Shaping a Minibinder for Prophage Lp1 Protein 31

The surface our binder covers lies toward the C-terminal end of prophage Lp1 protein 31, from Lactobacillaceae. It is built mostly of helices and presents tyrosines and aliphatic side chains alongside polar and charged ones.

The target sequence, which may be one domain of the protein: MTKYIKTGTTEFEQFDGSDEMIGKYDIDPEQIGEGMPMYQLETLKGTIQIFIGDWIATGVEGEHWPVKDEIFQKTYKKLPVIPYSVAKYIEEVKRGETDLDQGEINIYGAIYGALDWDQASCKESDWIQAHSDEFARAWLDGYEVAEVEE

The starting design, a helical minibinder of 93 residues: SESDEEIAKIAKILKVLSQIVEVAGESESSKDEKRDELNGVIKFLEKLADNSSSSEEASKLLEKLIAQAKNAKHFKDILELLEQFIPKLKKQQ

Every structure and binding outcome here is a computed prediction rather than a measurement. The binder meets the target with its first two helices, and each variant is made from the working design, the best so far, and compared with it.

Binder Val16, in helix 1, rests against the target's Gln129 and Ser132. What happens if V16Y puts an aromatic ring there? By the model, the variant is less likely to bind, and valine stays. Tyr16 keeps both contacts, reaches target Leu115 and hydrogen-bonds to Gln129, but binder Ile20 loses touch with Ser132. The ring may disturb the seating of the helix by more than its new contacts repay.

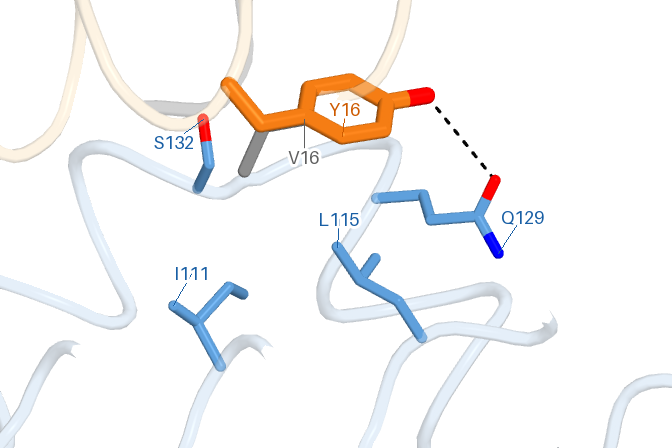
V16Y beside target Ile111, Leu115, Gln129 and Ser132, with the old side chain gray, the new one orange and target residues blue. The close-ups each come from a single predicted structure, whose polar contacts are dashed; a bond that most other predictions lack is treated as absent in the text.

One turn along, binder Ile20 nestles among target Ile107, Tyr108, Ile111, Ser132 and Ala136. What does removing one carbon with I20V do? It makes the design more likely to bind in the model, and this becomes the working design. Val20 gives up Ser132 and keeps the hydrophobic partners, which suggests that it fits the space more comfortably.

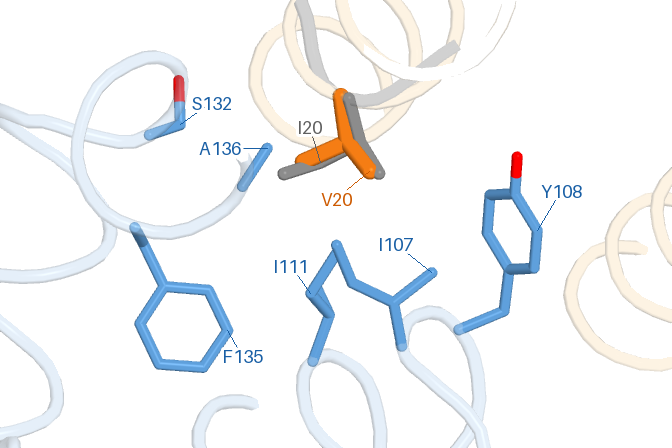
I20V among target Ile107, Tyr108, Ile111, Ser132, Phe135 and Ala136.

With Val20 against target Ile107, Tyr108, Ile111 and Ala136, how does a further trim, V20A, fare? Binding is predicted to be less likely, so we keep valine. Ala20 only grazes the same residues and probably leaves the space underfilled.

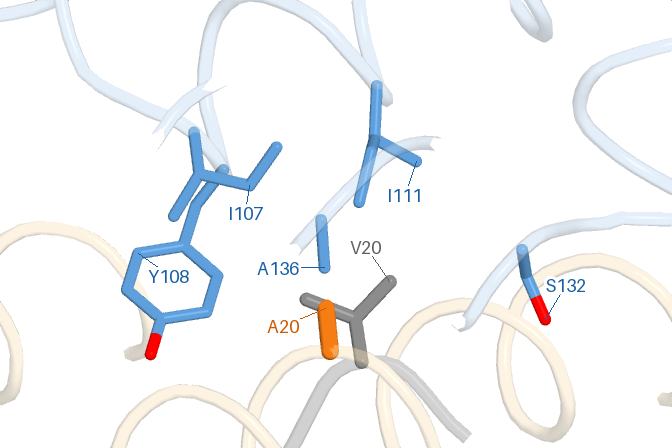
V20A with target Ile107, Tyr108, Ile111, Ser132 and Ala136.

Binder Leu17, also in helix 1, leans on target Tyr108. What comes of offering that tyrosine a histidine ring, with L17H? The model finds this variant far less likely to bind, and leucine remains. The binder can no longer be placed reliably, so there are no new contacts to read. A plausible explanation is the cost of burying a polar ring where a hydrocarbon side chain sat.

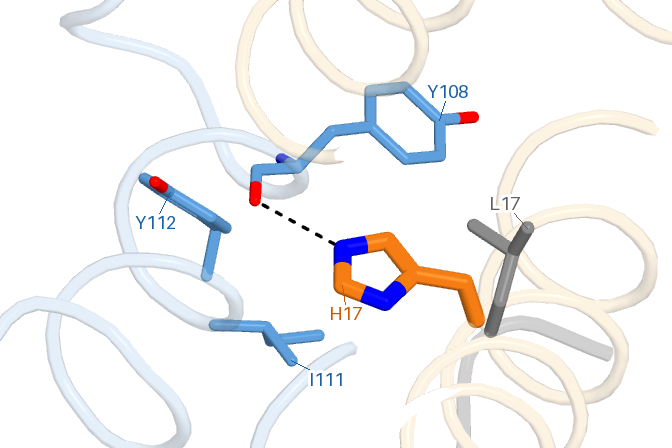
L17H near target Tyr108, Ile111 and Tyr112.

In binder helix 2, Asp50 has no lasting contact with the target. Does neutralizing it with D50N matter? The variant is about as likely to bind as before, by the model, and is not adopted. Asn50 finds no steady partner either, so this charge seems to matter little to the interface.

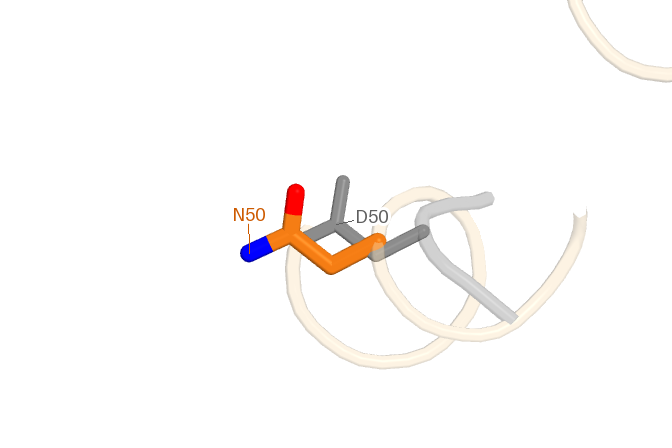
D50N, with no target residue close enough to be drawn.

Now consider V20K/V21A/E26L, all in helix 1. Binder Val20 sits among target Ile107, Tyr108, Ile111 and Ala136, binder Val21 touches Tyr108, and binder Glu26 forms salt bridges with target Lys77 and Arg137. What do the three mutations do together? They leave the design far less likely to bind in the model, and all are dropped. No trustworthy arrangement of the complex emerges. A lysine charge in a hydrophobic hollow is a natural suspect, but we cannot separate it from the smaller side chain at 21 or the lost acid at 26.

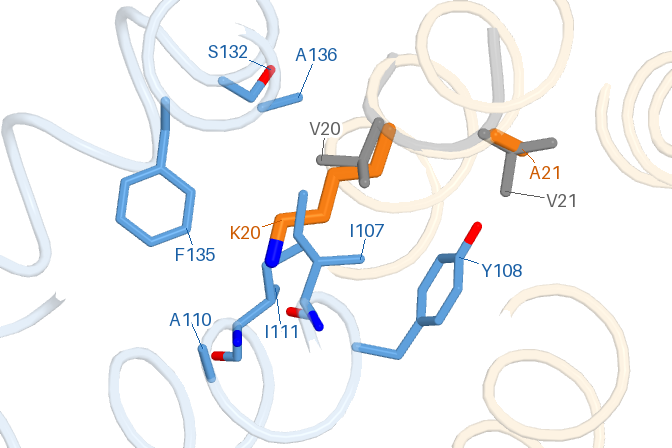
V20K/V21A laid onto the earlier design's pose, with target residues including Ile107, Tyr108, Ile111 and Ala136.

Back at binder Val16, the neighbors are now target Leu115, Gln129 and Ser132. How does an acid, V16E, suit this partly polar setting? The prediction is that it makes binding less likely, and valine stays. Glu16 holds on to Leu115 and Gln129, while the Ser132 contact passes to binder Val20. With no salt bridge to offset it, a charge beside leucine may be costly, and the tyrosine result also fits a preference for something compact and nonpolar.

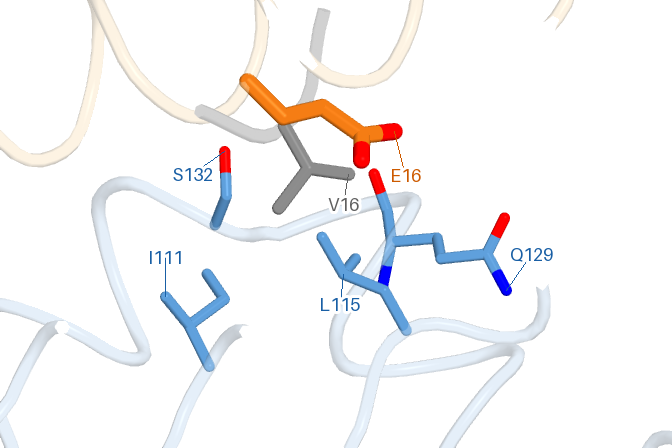
V16E beside target Ile111, Leu115, Gln129 and Ser132.

Binder Glu37, in helix 2, just brushes target Tyr108. What would you expect of E37H? This variant is more likely to bind, according to the model, and His37 joins the working design. The histidine lies against Tyr108 and hydrogen-bonds to it. Its ring offers both a flat face and polar nitrogens, which probably suits the mixed character of tyrosine.

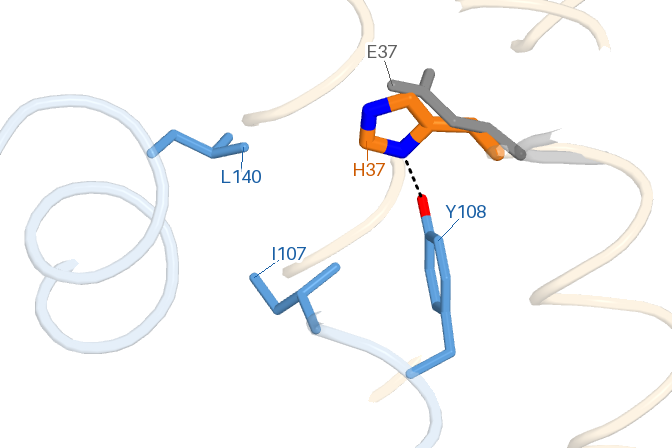
E37H with target Ile107, Tyr108 and Leu140.

Binder Ala24, late in helix 1, makes only glancing contact with target Tyr108 and Leu140. What if A24E lengthens it and adds a charge? Modelled binding becomes less likely, so alanine is retained. Glu24 merely skims those residues and target Ile107, and binder His37 loses its hydrogen bond to Tyr108. That loss, along with an acid in nonpolar surroundings, may account for the decline.

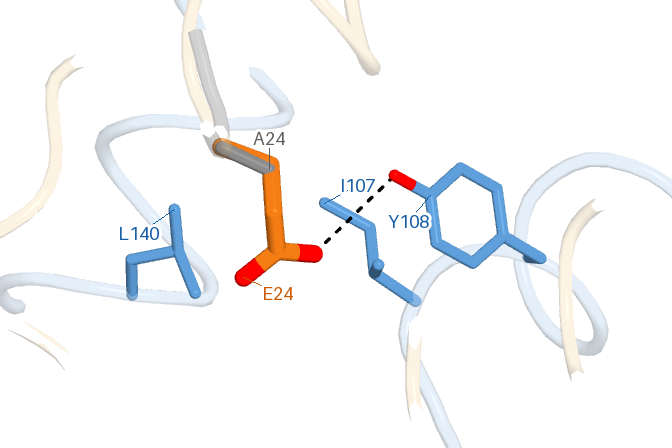
A24E near target Ile107, Tyr108 and Leu140.

Binder Glu26, at the end of helix 1, pairs with target Arg137. How does the design respond to a neutral amide, E26N? The model sees essentially no difference in how likely it is to bind, and we stay with glutamate. Asn26 has no persistent target contact. The salt bridge apparently adds little, as is common for ion pairs open to water.

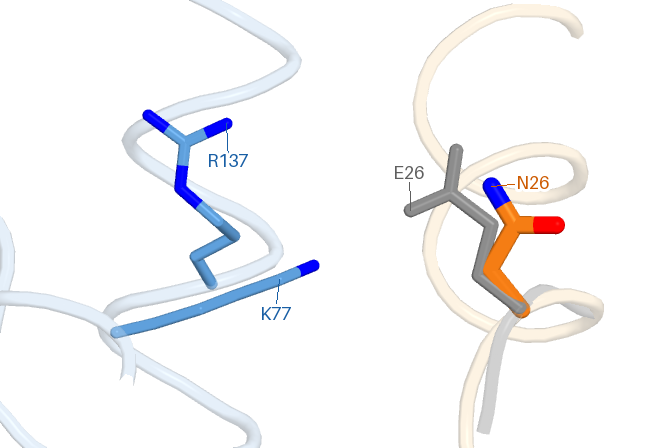
E26N with target Lys77 and Arg137.

E26R/V41R/L48A changes that same binder glutamate and two residues of helix 2: Val41, which presses on target Tyr108, and Leu48, which lightly meets target Tyr112. Where does this combination leave us? With a variant far less likely to bind, by the model, which is set aside. Its position on the target is too uncertain to show contacts. Arg26 could repel target Arg137, and Arg41 could force a bulky charge into the packing around Tyr108, but no single mutation can be blamed.

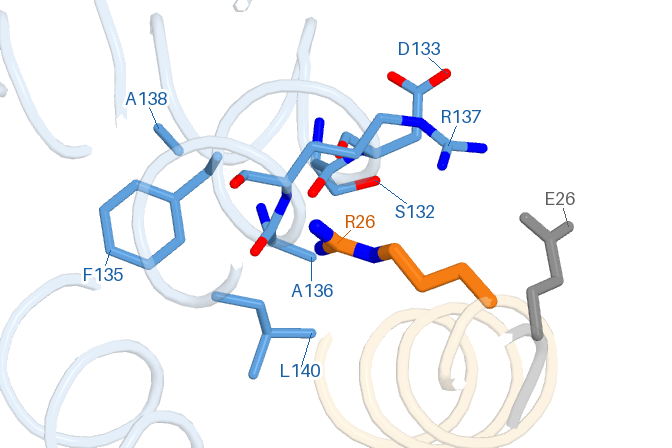
E26R laid onto the earlier design's pose, with target residues including Asp133, Ala136, Arg137 and Leu140.

Take binder Leu48 alone, with its faint touch on target Tyr112. What does L48K bring? The predicted likelihood of binding hardly moves, and leucine is kept. Lys48 does reach target Asp116 and forms a salt bridge with it. Perhaps the attraction only just repays the cost of shedding water and ordering a flexible side chain.

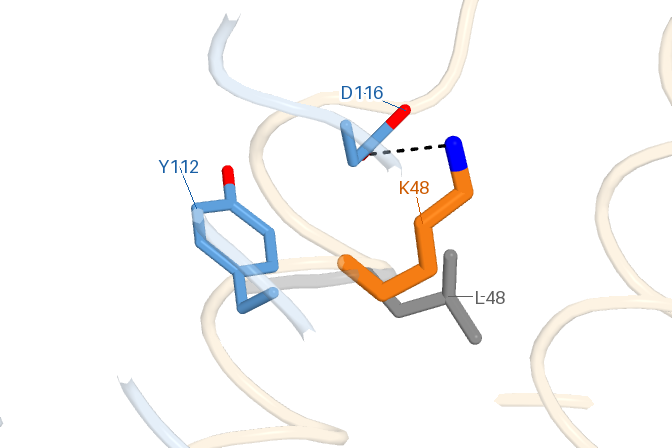
L48K beside target Tyr112 and Asp116.

I13F/S27R/V41I spans both contacting helices. Binder Ile13 in helix 1 touches target Leu115, binder Ser27 in the following loop has no regular partner, and binder Val41 meets target Tyr108. What follows from enlarging all three? The model judges the variant more likely to bind, and all three mutations are carried forward.

Phe13 spreads over target Tyr112, Leu115 and Asp116. Arg27 lies along target Leu140 and forms a salt bridge with Asp141, although it comes near the like charge of Arg137. Ile41 stays on Tyr108, and binder Lys12 takes over the Gln129 contact from binder Val16. Wider coverage of the target is a reasonable explanation, but the credit belongs to the set.

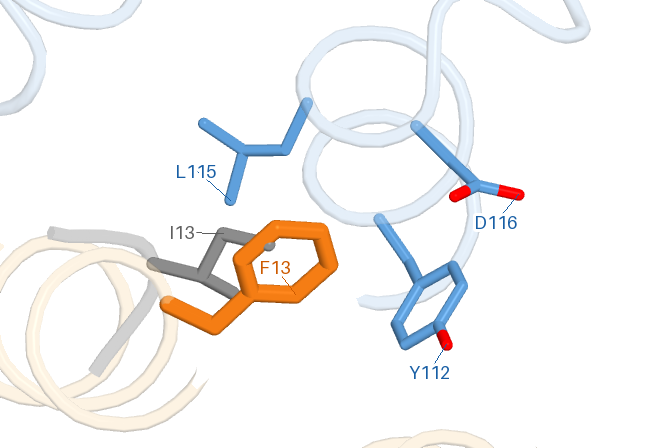
I13F against target Tyr112, Leu115 and Asp116.

Binder Lys12, in helix 1, now rests on target Gln129, while binder Glu56 in helix 3 and Lys90 in helix 4 have no stable target contacts. What is the effect of K12I/E56K/K90E? Binding is about equally likely in the model, so the working design stands. Ile12 still meets Gln129, the reversed charges remain without target partners, and binder Glu26 gains a salt bridge to target Lys77. The main packing is presumably undisturbed.

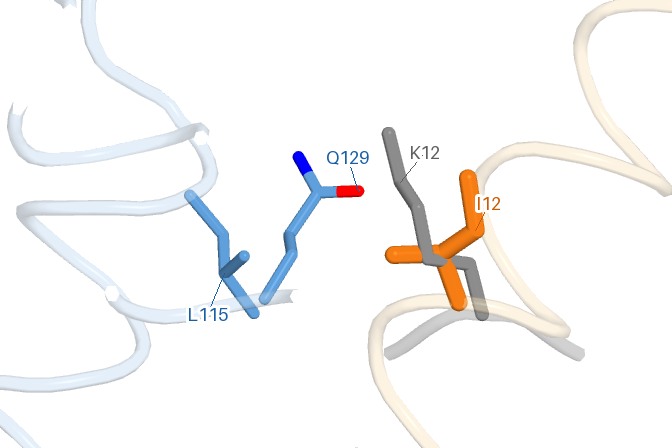
K12I near target Leu115 and Gln129.

Return to binder Leu17 and its contact with target Tyr108. Lysine can pair its charge with an aromatic face, so how does L17K do? It is far less likely to bind, the model says, and leucine stays. As with histidine, no dependable placement is found. Both results suggest that this position needs a nonpolar side chain.

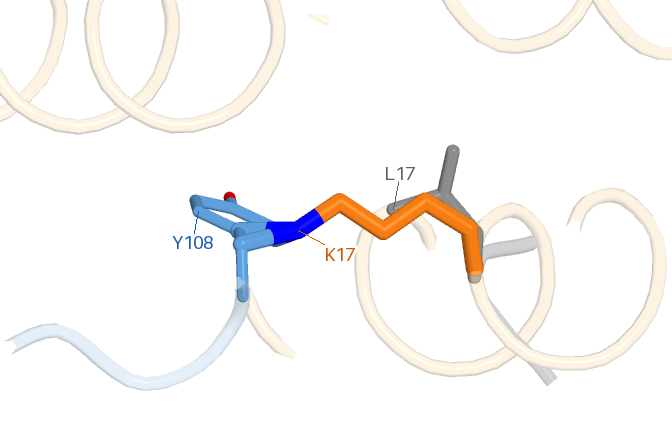
L17K beside target Tyr108.

Binder Ala24 still lies at the edge of contact with target Tyr108 and Leu140. What about adding nonpolar bulk with A24V? By the model, the variant is neither clearly more nor less likely to bind, and alanine remains. Val24 touches those residues just as lightly, while binder Val20 loses its contact with Tyr108. The extra carbons seem to be tolerated without adding useful packing.

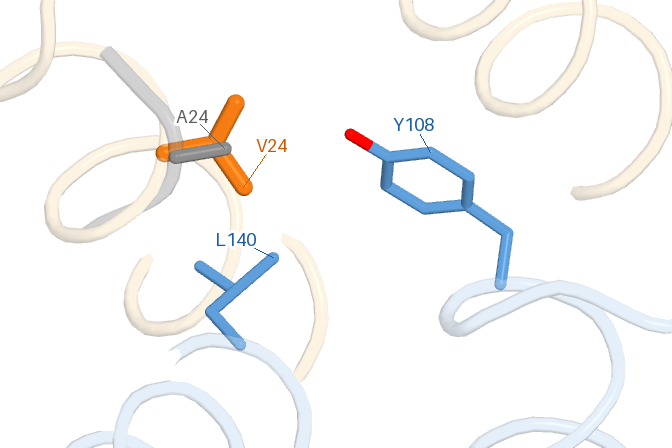
A24V with target Tyr108 and Leu140.

The best design overall thus carries I13F/I20V/S27R/E37H/V41I. The model finds it far more likely to bind than the starting design and predicts its interface with confidence.

Its sequence: SESDEEIAKIAKFLKVLSQVVEVAGERESSKDEKRDHLNGIIKFLEKLADNSSSSEEASKLLEKLIAQAKNAKHFKDILELLEQFIPKLKKQQ

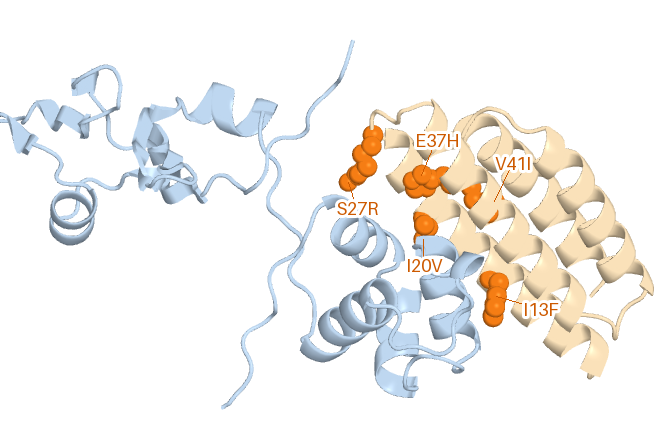
The whole final complex, with the target pale blue, the binder pale orange and side chains that differ from the start as orange spheres.

So what does this target want from a binder? The predictions favor closely fitted nonpolar side chains over target Ile107, Tyr108, Ile111, Leu115 and Ala136. Binder helix 1 supplies a compact valine at 16, leucine at 17 and valine at 20, where isoleucine appears too large and alanine too small. Helix 2 surrounds Tyr108 with a hydrogen-bonding histidine at 37 and hydrophobic residues at 41 and 44. Binder Phe44, Lys47 and Asn51 also engage target Tyr112, though no variant tests them. An aromatic ring at binder position 13 and an arginine at 27 extend the footprint, and are favored as a set with isoleucine at 41.

The predictions are largely indifferent to losing a salt bridge at binder position 26 or gaining one at 48. They argue against polar or charged residues at 17, a bulky ring or an acid at 16, an acid at 24, and combinations that put a positive charge at 20 or 41. What they favor is a snug, uncharged center, with charged side chains kept to the rim.